Biochemist: The target is a polymerase beta nucleotidyltransferase domain-containing protein from Bacteroidota.

Its sequence is: MTNTGLNNLDIKKIQSVFNLHQEIEKAILFGSRAKGNYKTASDIDLTLVGTNLTLTIQQEIENELDDLLLPYKFDISIYHTISSIELLNHIERVGQLFFQKEKANS

The starting minibinder, 70 residues long, is: SVRALRALLRKLRARLRRKQAELAVARRRLANGEGDPRERRFEVGRVEEIIEELPRRIAQAEADLRRALA

Predicted structure:
Amino acid sequence: MTNTGLNNLDIKKIQSVFNLHQEIEKAILFGSRAKGNYKTASDIDLTLVGTNLTLTIQQEIENELDDLLLPYKFDISIYHTISSIELLNHIERVGQLFFQKEKANS
Amino acid sequence: SVRALRALLRKLRARLRRKQAELAVARRRLANGEGDPRERRFEVGRVEEIIEELPRRIAQAEADLRRALA
Repeated sequence: MTNTGLNNLDIKKIQSVFNLHQEIEKAILFGSRAKGNYKTASDIDLTLVGTNLTLTIQQEIENELDDLLLPYKFDISIYHTISSIELLNHIERVGQLFFQKEKANS
Repeated sequence: SVRALRALLRKLRARLRRKQAELAVARRRLANGEGDPRERRFEVGRVEEIIEELPRRIAQAEADLRRALA
């Protein structure tokens, strides 16, 4: 990922939270940080991909991200629940892979 | 716990207020033709998705709090 305004240590801390949740297949960064036109106060826009993701799991992730005490506001969504075609097109156009669950060789 | 649920409600309510203000700005920019309309519509859609879910989360947390206080 490039030009997101996030340092590598903060990225690793956030990714460590996602790694605790087997339901997350990948996380995609979008919005101003993915486009490179963020401001210091810009939210971190992340959409989570995984067929088993629920609102309860999303709430747990949000609480765990809050516990990192990082100076960011997170907007977390579940990709398969998005109904706005404009949002979906934006994610496809500018989205950057933020996290992907490692698959074991089988 | 009651303390954790009260903190969650404060966060959810504050987030809803902030997102409602953000939506008003995004809608005004779209209506005024500011910049690329595709980008303005994405911004409106992003915030609308968040605002649609927050009242349900608040209601659930309120119900949980009532049970914890009973």

What is the site like?

Structural biologist: Two binder helices cover an acidic stretch of the target, including Asp43, Asp45, Glu62, Asp66 and Asp75, with nonpolar patches around Phe30, Leu87 and Leu55. All the structures and effects I describe are computed predictions for the interface, not measurements.

Biochemist: What does R38E/R41F/F42L/I50Y do in helix 2?

Structural biologist: Predicted affinity falls sharply. In the starting binder, Phe42 rests against target Phe30, Leu87 and His90, Arg41 against Glu86 and Ile50 against Asp75, while Arg38 grazes Arg93. The candidate cannot be placed reliably, and I cannot single out one replacement.

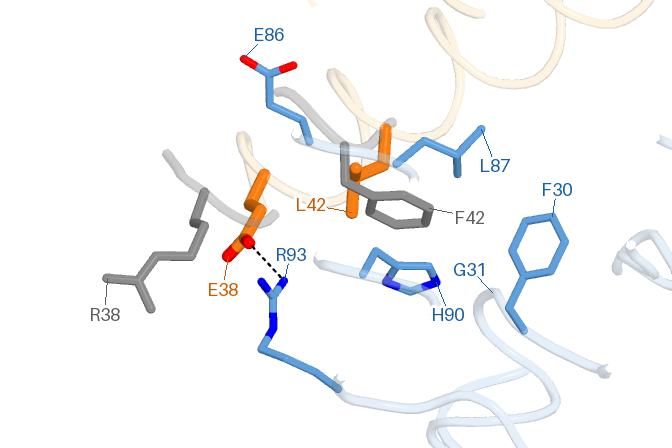
F42L and R38E, with old side chains gray, new ones orange, and target residues including Phe30, Leu87 and Arg93 blue. The close-ups each come from a single predicted structure, whose polar contacts are dashed; some don't hold up in repeat predictions, and the text doesn't count them.

Biochemist: And R15K, in helix 1?

Structural biologist: The modelled interface improves, making this the parent sequence. The position trades a salt bridge with target Glu62 for one with Asp75, and binder Arg18 gains packing against target Lys73. The charge is unchanged, so its placement probably matters.

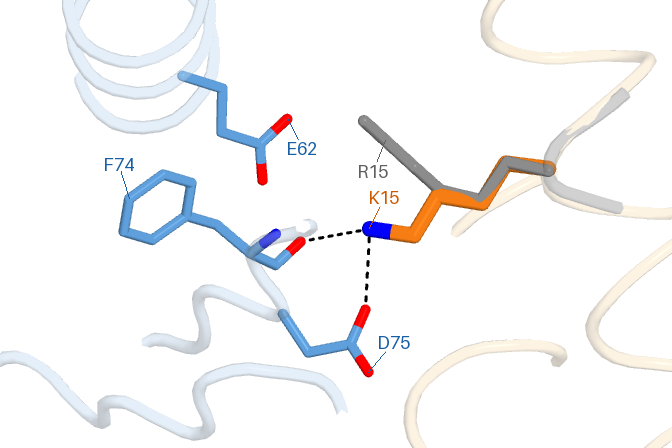
R15K beside target Glu62, Phe74 and Asp75.

Biochemist: How does L12K/K15R/E49L/I50Y compare with that?

Structural biologist: It is a poorer predicted binder. Its Lys12 hydrogen-bonds to target Gln59, Tyr50 to Asp45 and the Asp75 backbone, and Arg15 still pairs with Asp75. But Leu49 gives up bonds to target Ser83 and Ser84, and binder Glu39 and Arg46 lose target Arg93 and Phe30, respectively. The individual effects cannot be separated.

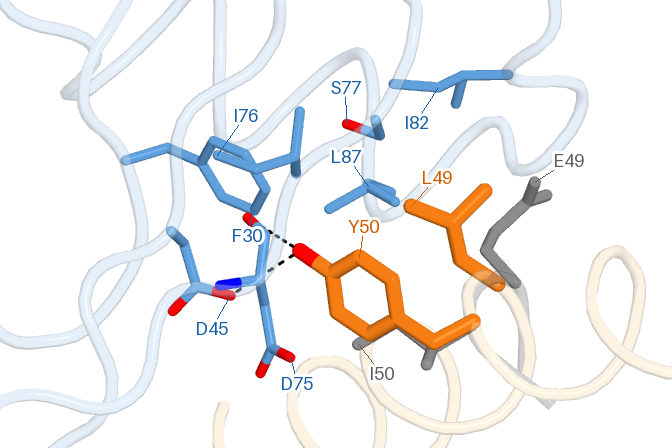
E49L and I50Y with target Asp45, Asp75, Ile82 and Leu87.

Biochemist: What about R57M, in helix 2?

Structural biologist: It is computed to be unfavorable here. Binder Arg57 bonds to target Gln59 and Glu62, whereas methionine lies against Leu55 and Gln58. Binder Lys15 picks up Glu62, but Glu39 loses its salt bridge to target Arg93.

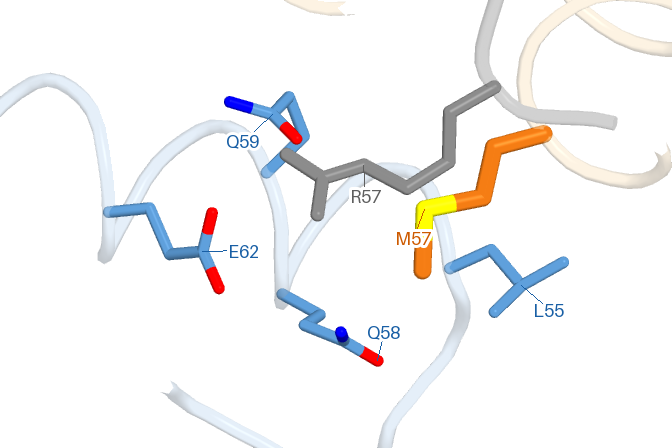
R57M among target Leu55, Gln58, Gln59 and Glu62.

Biochemist: And E49H, on the same helix?

Structural biologist: Predicted affinity rises, and His49 joins the parent sequence. It gives up glutamate's hydrogen bonds to target Ser83 and Ser84, keeps touching Ile82 and Leu87, and adds Thr81. Binder Arg41 also settles against target Glu86. A ring may suit this partly nonpolar patch better than a carboxylate.

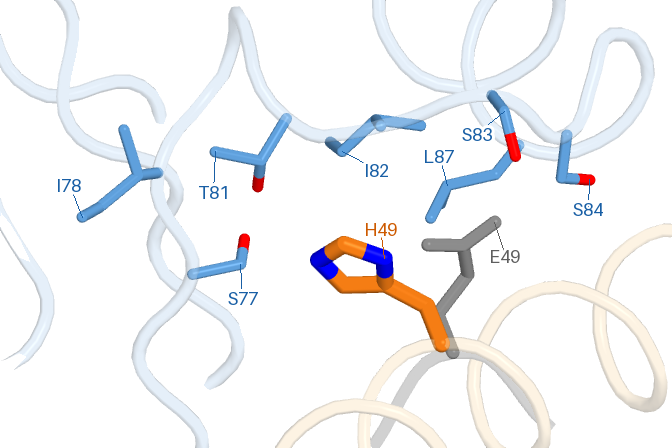
E49H near target Thr81, Ile82, Ser83, Ser84 and Leu87.

Biochemist: What happens with K11L, in helix 1?

Structural biologist: The modelled interface deteriorates. Binder Lys11 forms a salt bridge with target Asp66, while leucine finds no lasting partner. The missing charge pair is the likely cost.

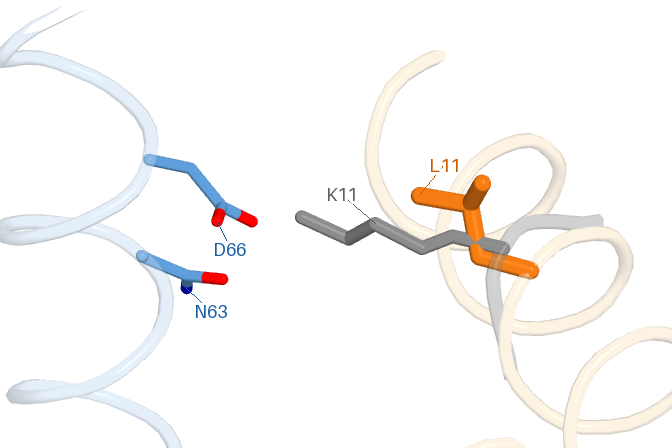
K11L opposite target Asn63 and Asp66.

Biochemist: Does the charge reversal E52K matter?

Structural biologist: Predicted affinity is essentially unchanged, so the parent sequence stays. This helix 2 glutamate has no steady partner on the target, and lysine only brushes target Ser83. Binder Glu53 loses its packing against target Leu55, with no evident net cost.

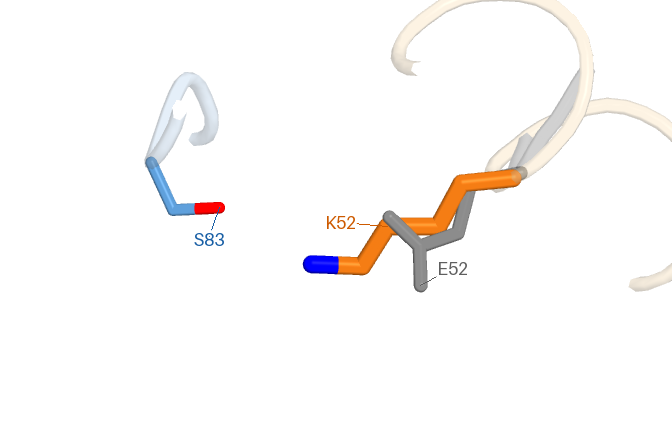
E52K beside target Ser83.

Biochemist: How about K15R/I50R/E53G/R57K?

Structural biologist: It is a much poorer predicted binder, with no dependable bound arrangement. In the parent sequence, Lys15 and Ile50 meet target Asp75, Glu53 meets Leu55 and Thr81, and Arg57 meets Gln59 and Glu62. Glycine can also destabilize a helix, but any of these replacements could contribute.

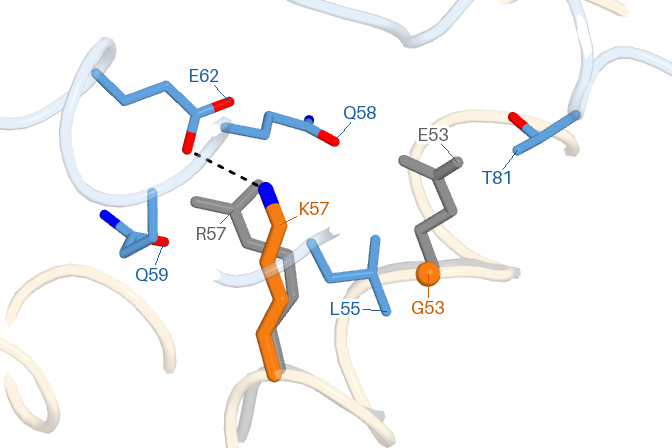
R57K and E53G with target Leu55, Gln59, Glu62 and Thr81.

Biochemist: And L8M, early in helix 1?

Structural biologist: It is computed to be about neutral, and binder Leu8 stays. Both nonpolar side chains lean on target Gln59, apparently doing the same job.

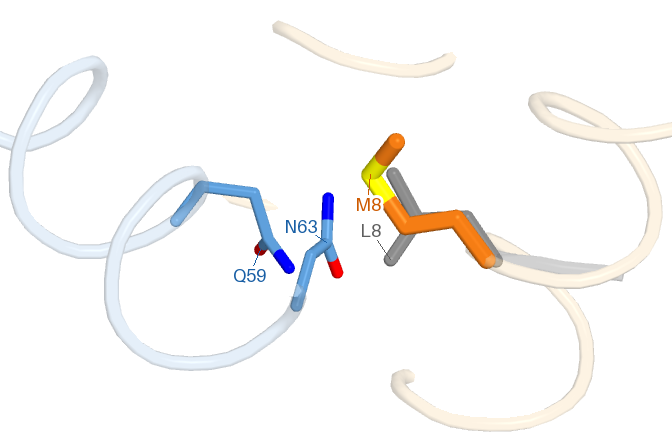
L8M near target Gln59 and Asn63.

Biochemist: What does F42Q do?

Structural biologist: It is expected to reduce affinity greatly. Binder Phe42 nestles among target Phe30, Gly31, Leu87 and His90. The glutamine candidate has no trustworthy placement, which suggests that a polar amide cannot stand in for the ring in this largely nonpolar pocket.

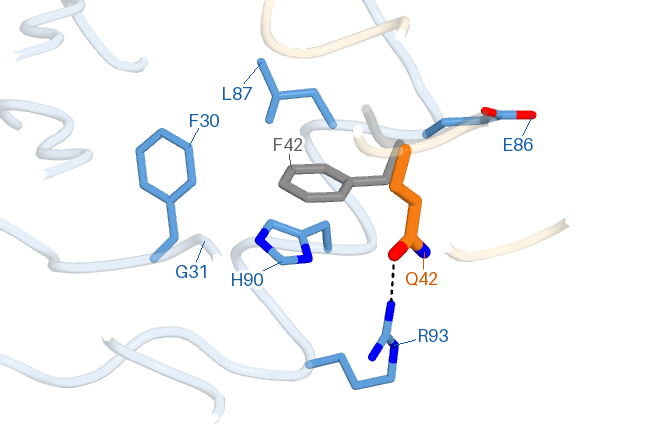
F42Q amid target Phe30, Gly31, Leu87 and His90.

Biochemist: And K19E/R38E/E39Y/R57H?

Structural biologist: The modelled interface deteriorates severely, leaving the new contacts uncertain. In the parent sequence, Lys19 pairs with target Asp43 and Asp75, Glu39 with Lys35 and Arg93, and Arg57 with Glu62, while Arg38 lies against Arg93. Putting glutamate at position 19, facing aspartates, is plausibly harmful, though this candidate does not isolate it.

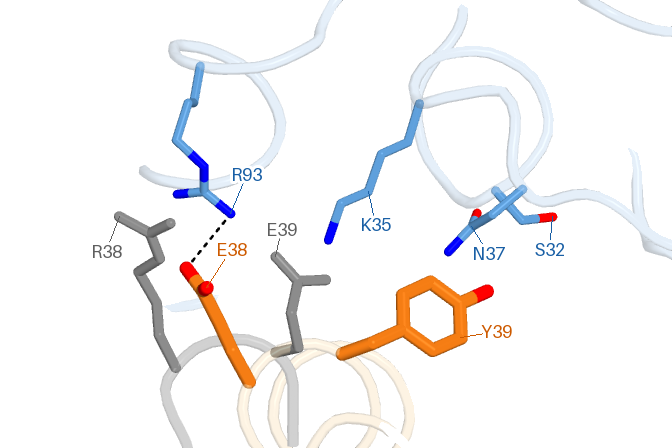
E39Y and R38E with target Ser32, Lys35, Asn37 and Arg93.

Biochemist: What does R57M do now that the binder carries His49?

Structural biologist: This time predicted affinity rises, and Met57 is carried forward. Again it exchanges polar bonds to target Gln59 and Glu62 for packing against Leu55 and Gln58, while binder Lys15 picks up Glu62. Only E49H separates the two R57M candidates, so the background seems to matter, although the local contacts do not explain the reversal.

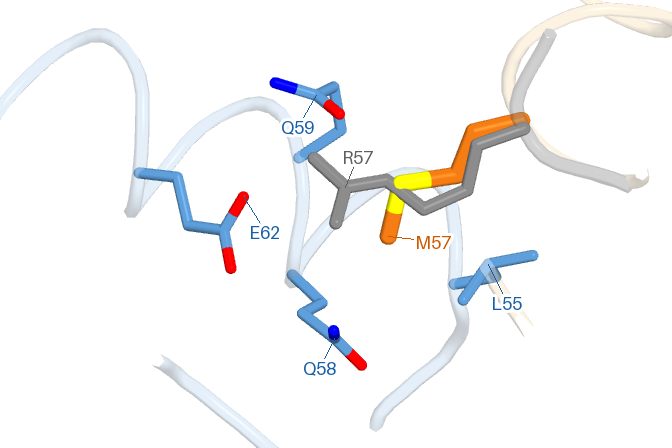
R57M beside target Leu55, Gln58, Gln59 and Glu62.

Biochemist: How does K19R, in helix 1, fare?

Structural biologist: It is computed to be unfavorable. Lysine bridges target Asp43 and Asp75, but arginine keeps only Asp75. Binder Lys15 also loses its bonds to target Asp75 and the Phe74 backbone, so the bulkier group may be crowding its neighbor.

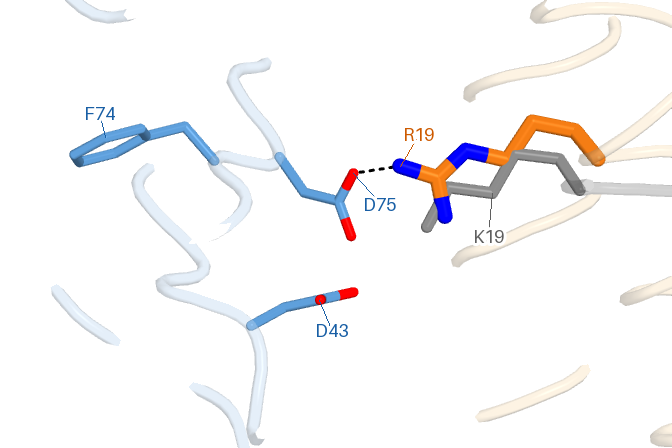
K19R with target Asp43, Phe74 and Asp75.

Biochemist: And G45N, in helix 2?

Structural biologist: Predicted affinity falls. Glycine just skims target Ser84 and Leu87, whereas asparagine hydrogen-bonds to Ser84 and Glu86. However, binder His49 loses contact with target Thr81, perhaps because the added side chain disturbs a close fit.

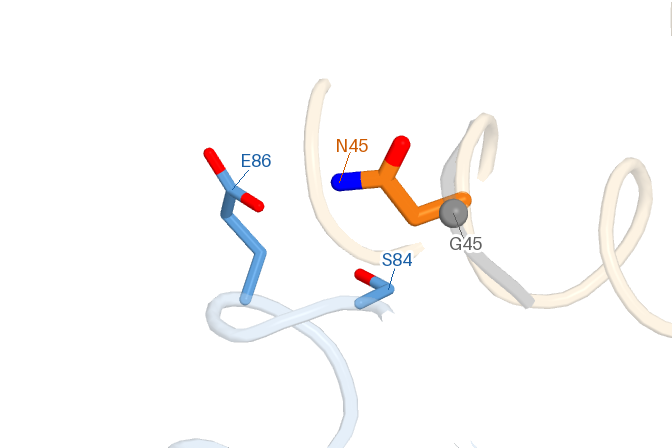
G45N next to target Ser84 and Glu86.

Biochemist: What about E39W/I51V/E53T/R56L, all in helix 2?

Structural biologist: It is a better predicted binder and becomes the parent sequence. Trp39 replaces a salt bridge to target Lys35 with packing across Gly31, Ser32 and Lys35. Val51, like isoleucine, has no stable target contact. Thr53 only grazes target Leu55 and Gln58, which glutamate engages more fully, and Leu56 keeps arginine's contact with Leu55. Binder Gln60 gains target Thr56, while binder Lys15 loses Glu62. The broad tryptophan ring may help, but the credit belongs to the set.

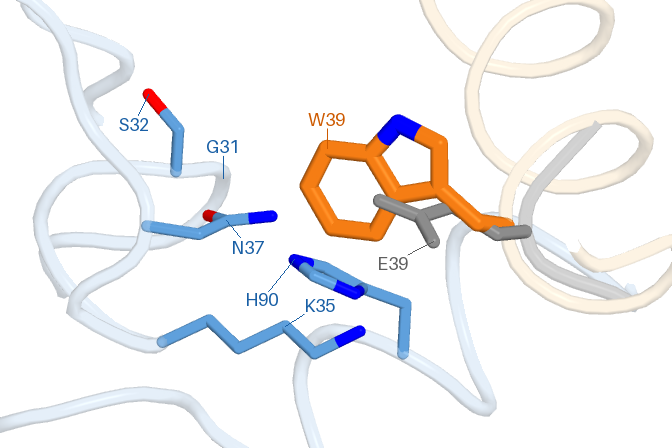
E39W alongside target Gly31, Ser32 and Lys35.

Biochemist: And L56I?

Structural biologist: Predicted affinity holds about level, so binder Leu56 stays. Either isomer rests on target Leu55. Binder Trp39 and Thr53 gain packing against target His90 and Leu55, respectively, while Gln60 loses target Thr56, and these shifts may cancel.

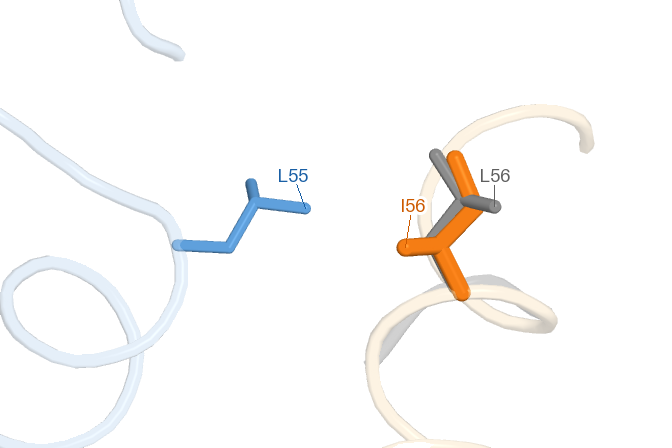
L56I against target Leu55.

Biochemist: Which candidate ranks highest overall?

Structural biologist: The one carrying R15K/E39W/E49H/I51V/E53T/R56L/R57M, a far better predicted binder than the start, with a confidently modelled interface.

Its sequence is: SVRALRALLRKLRAKLRRKQAELAVARRRLANGEGDPRWRRFEVGRVEHIVETLPLMIAQAEADLRRALA

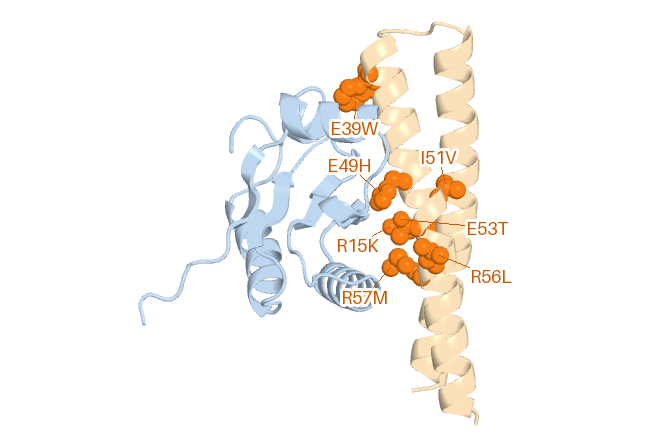
The whole final complex, with the target pale blue, the binder pale orange and side chains that differ from the start as orange spheres.

Biochemist: So what does this target want from a binder?

Structural biologist: The predictions favor positive charges facing its aspartates: binder Lys11 at target Asp66, Lys15 at Asp75, Lys19 between Asp43 and Asp75, and the unvaried Arg46 between Asp45 and Asp75. Lysine does better than arginine at positions 15 and 19.

Along binder helix 2 they favor packing, with aromatic Phe42 in the target's Phe30 pocket, His49 against target Thr81 and Ile82, and tiny Gly45 between them. With His49 present, Met57 suits the target's Leu55 patch, while binder Trp39 and Leu56 are supported as part of a set. They disfavor removing the charge at binder position 11, putting polar glutamine at 42, or adding asparagine at 45, even though it makes new hydrogen bonds.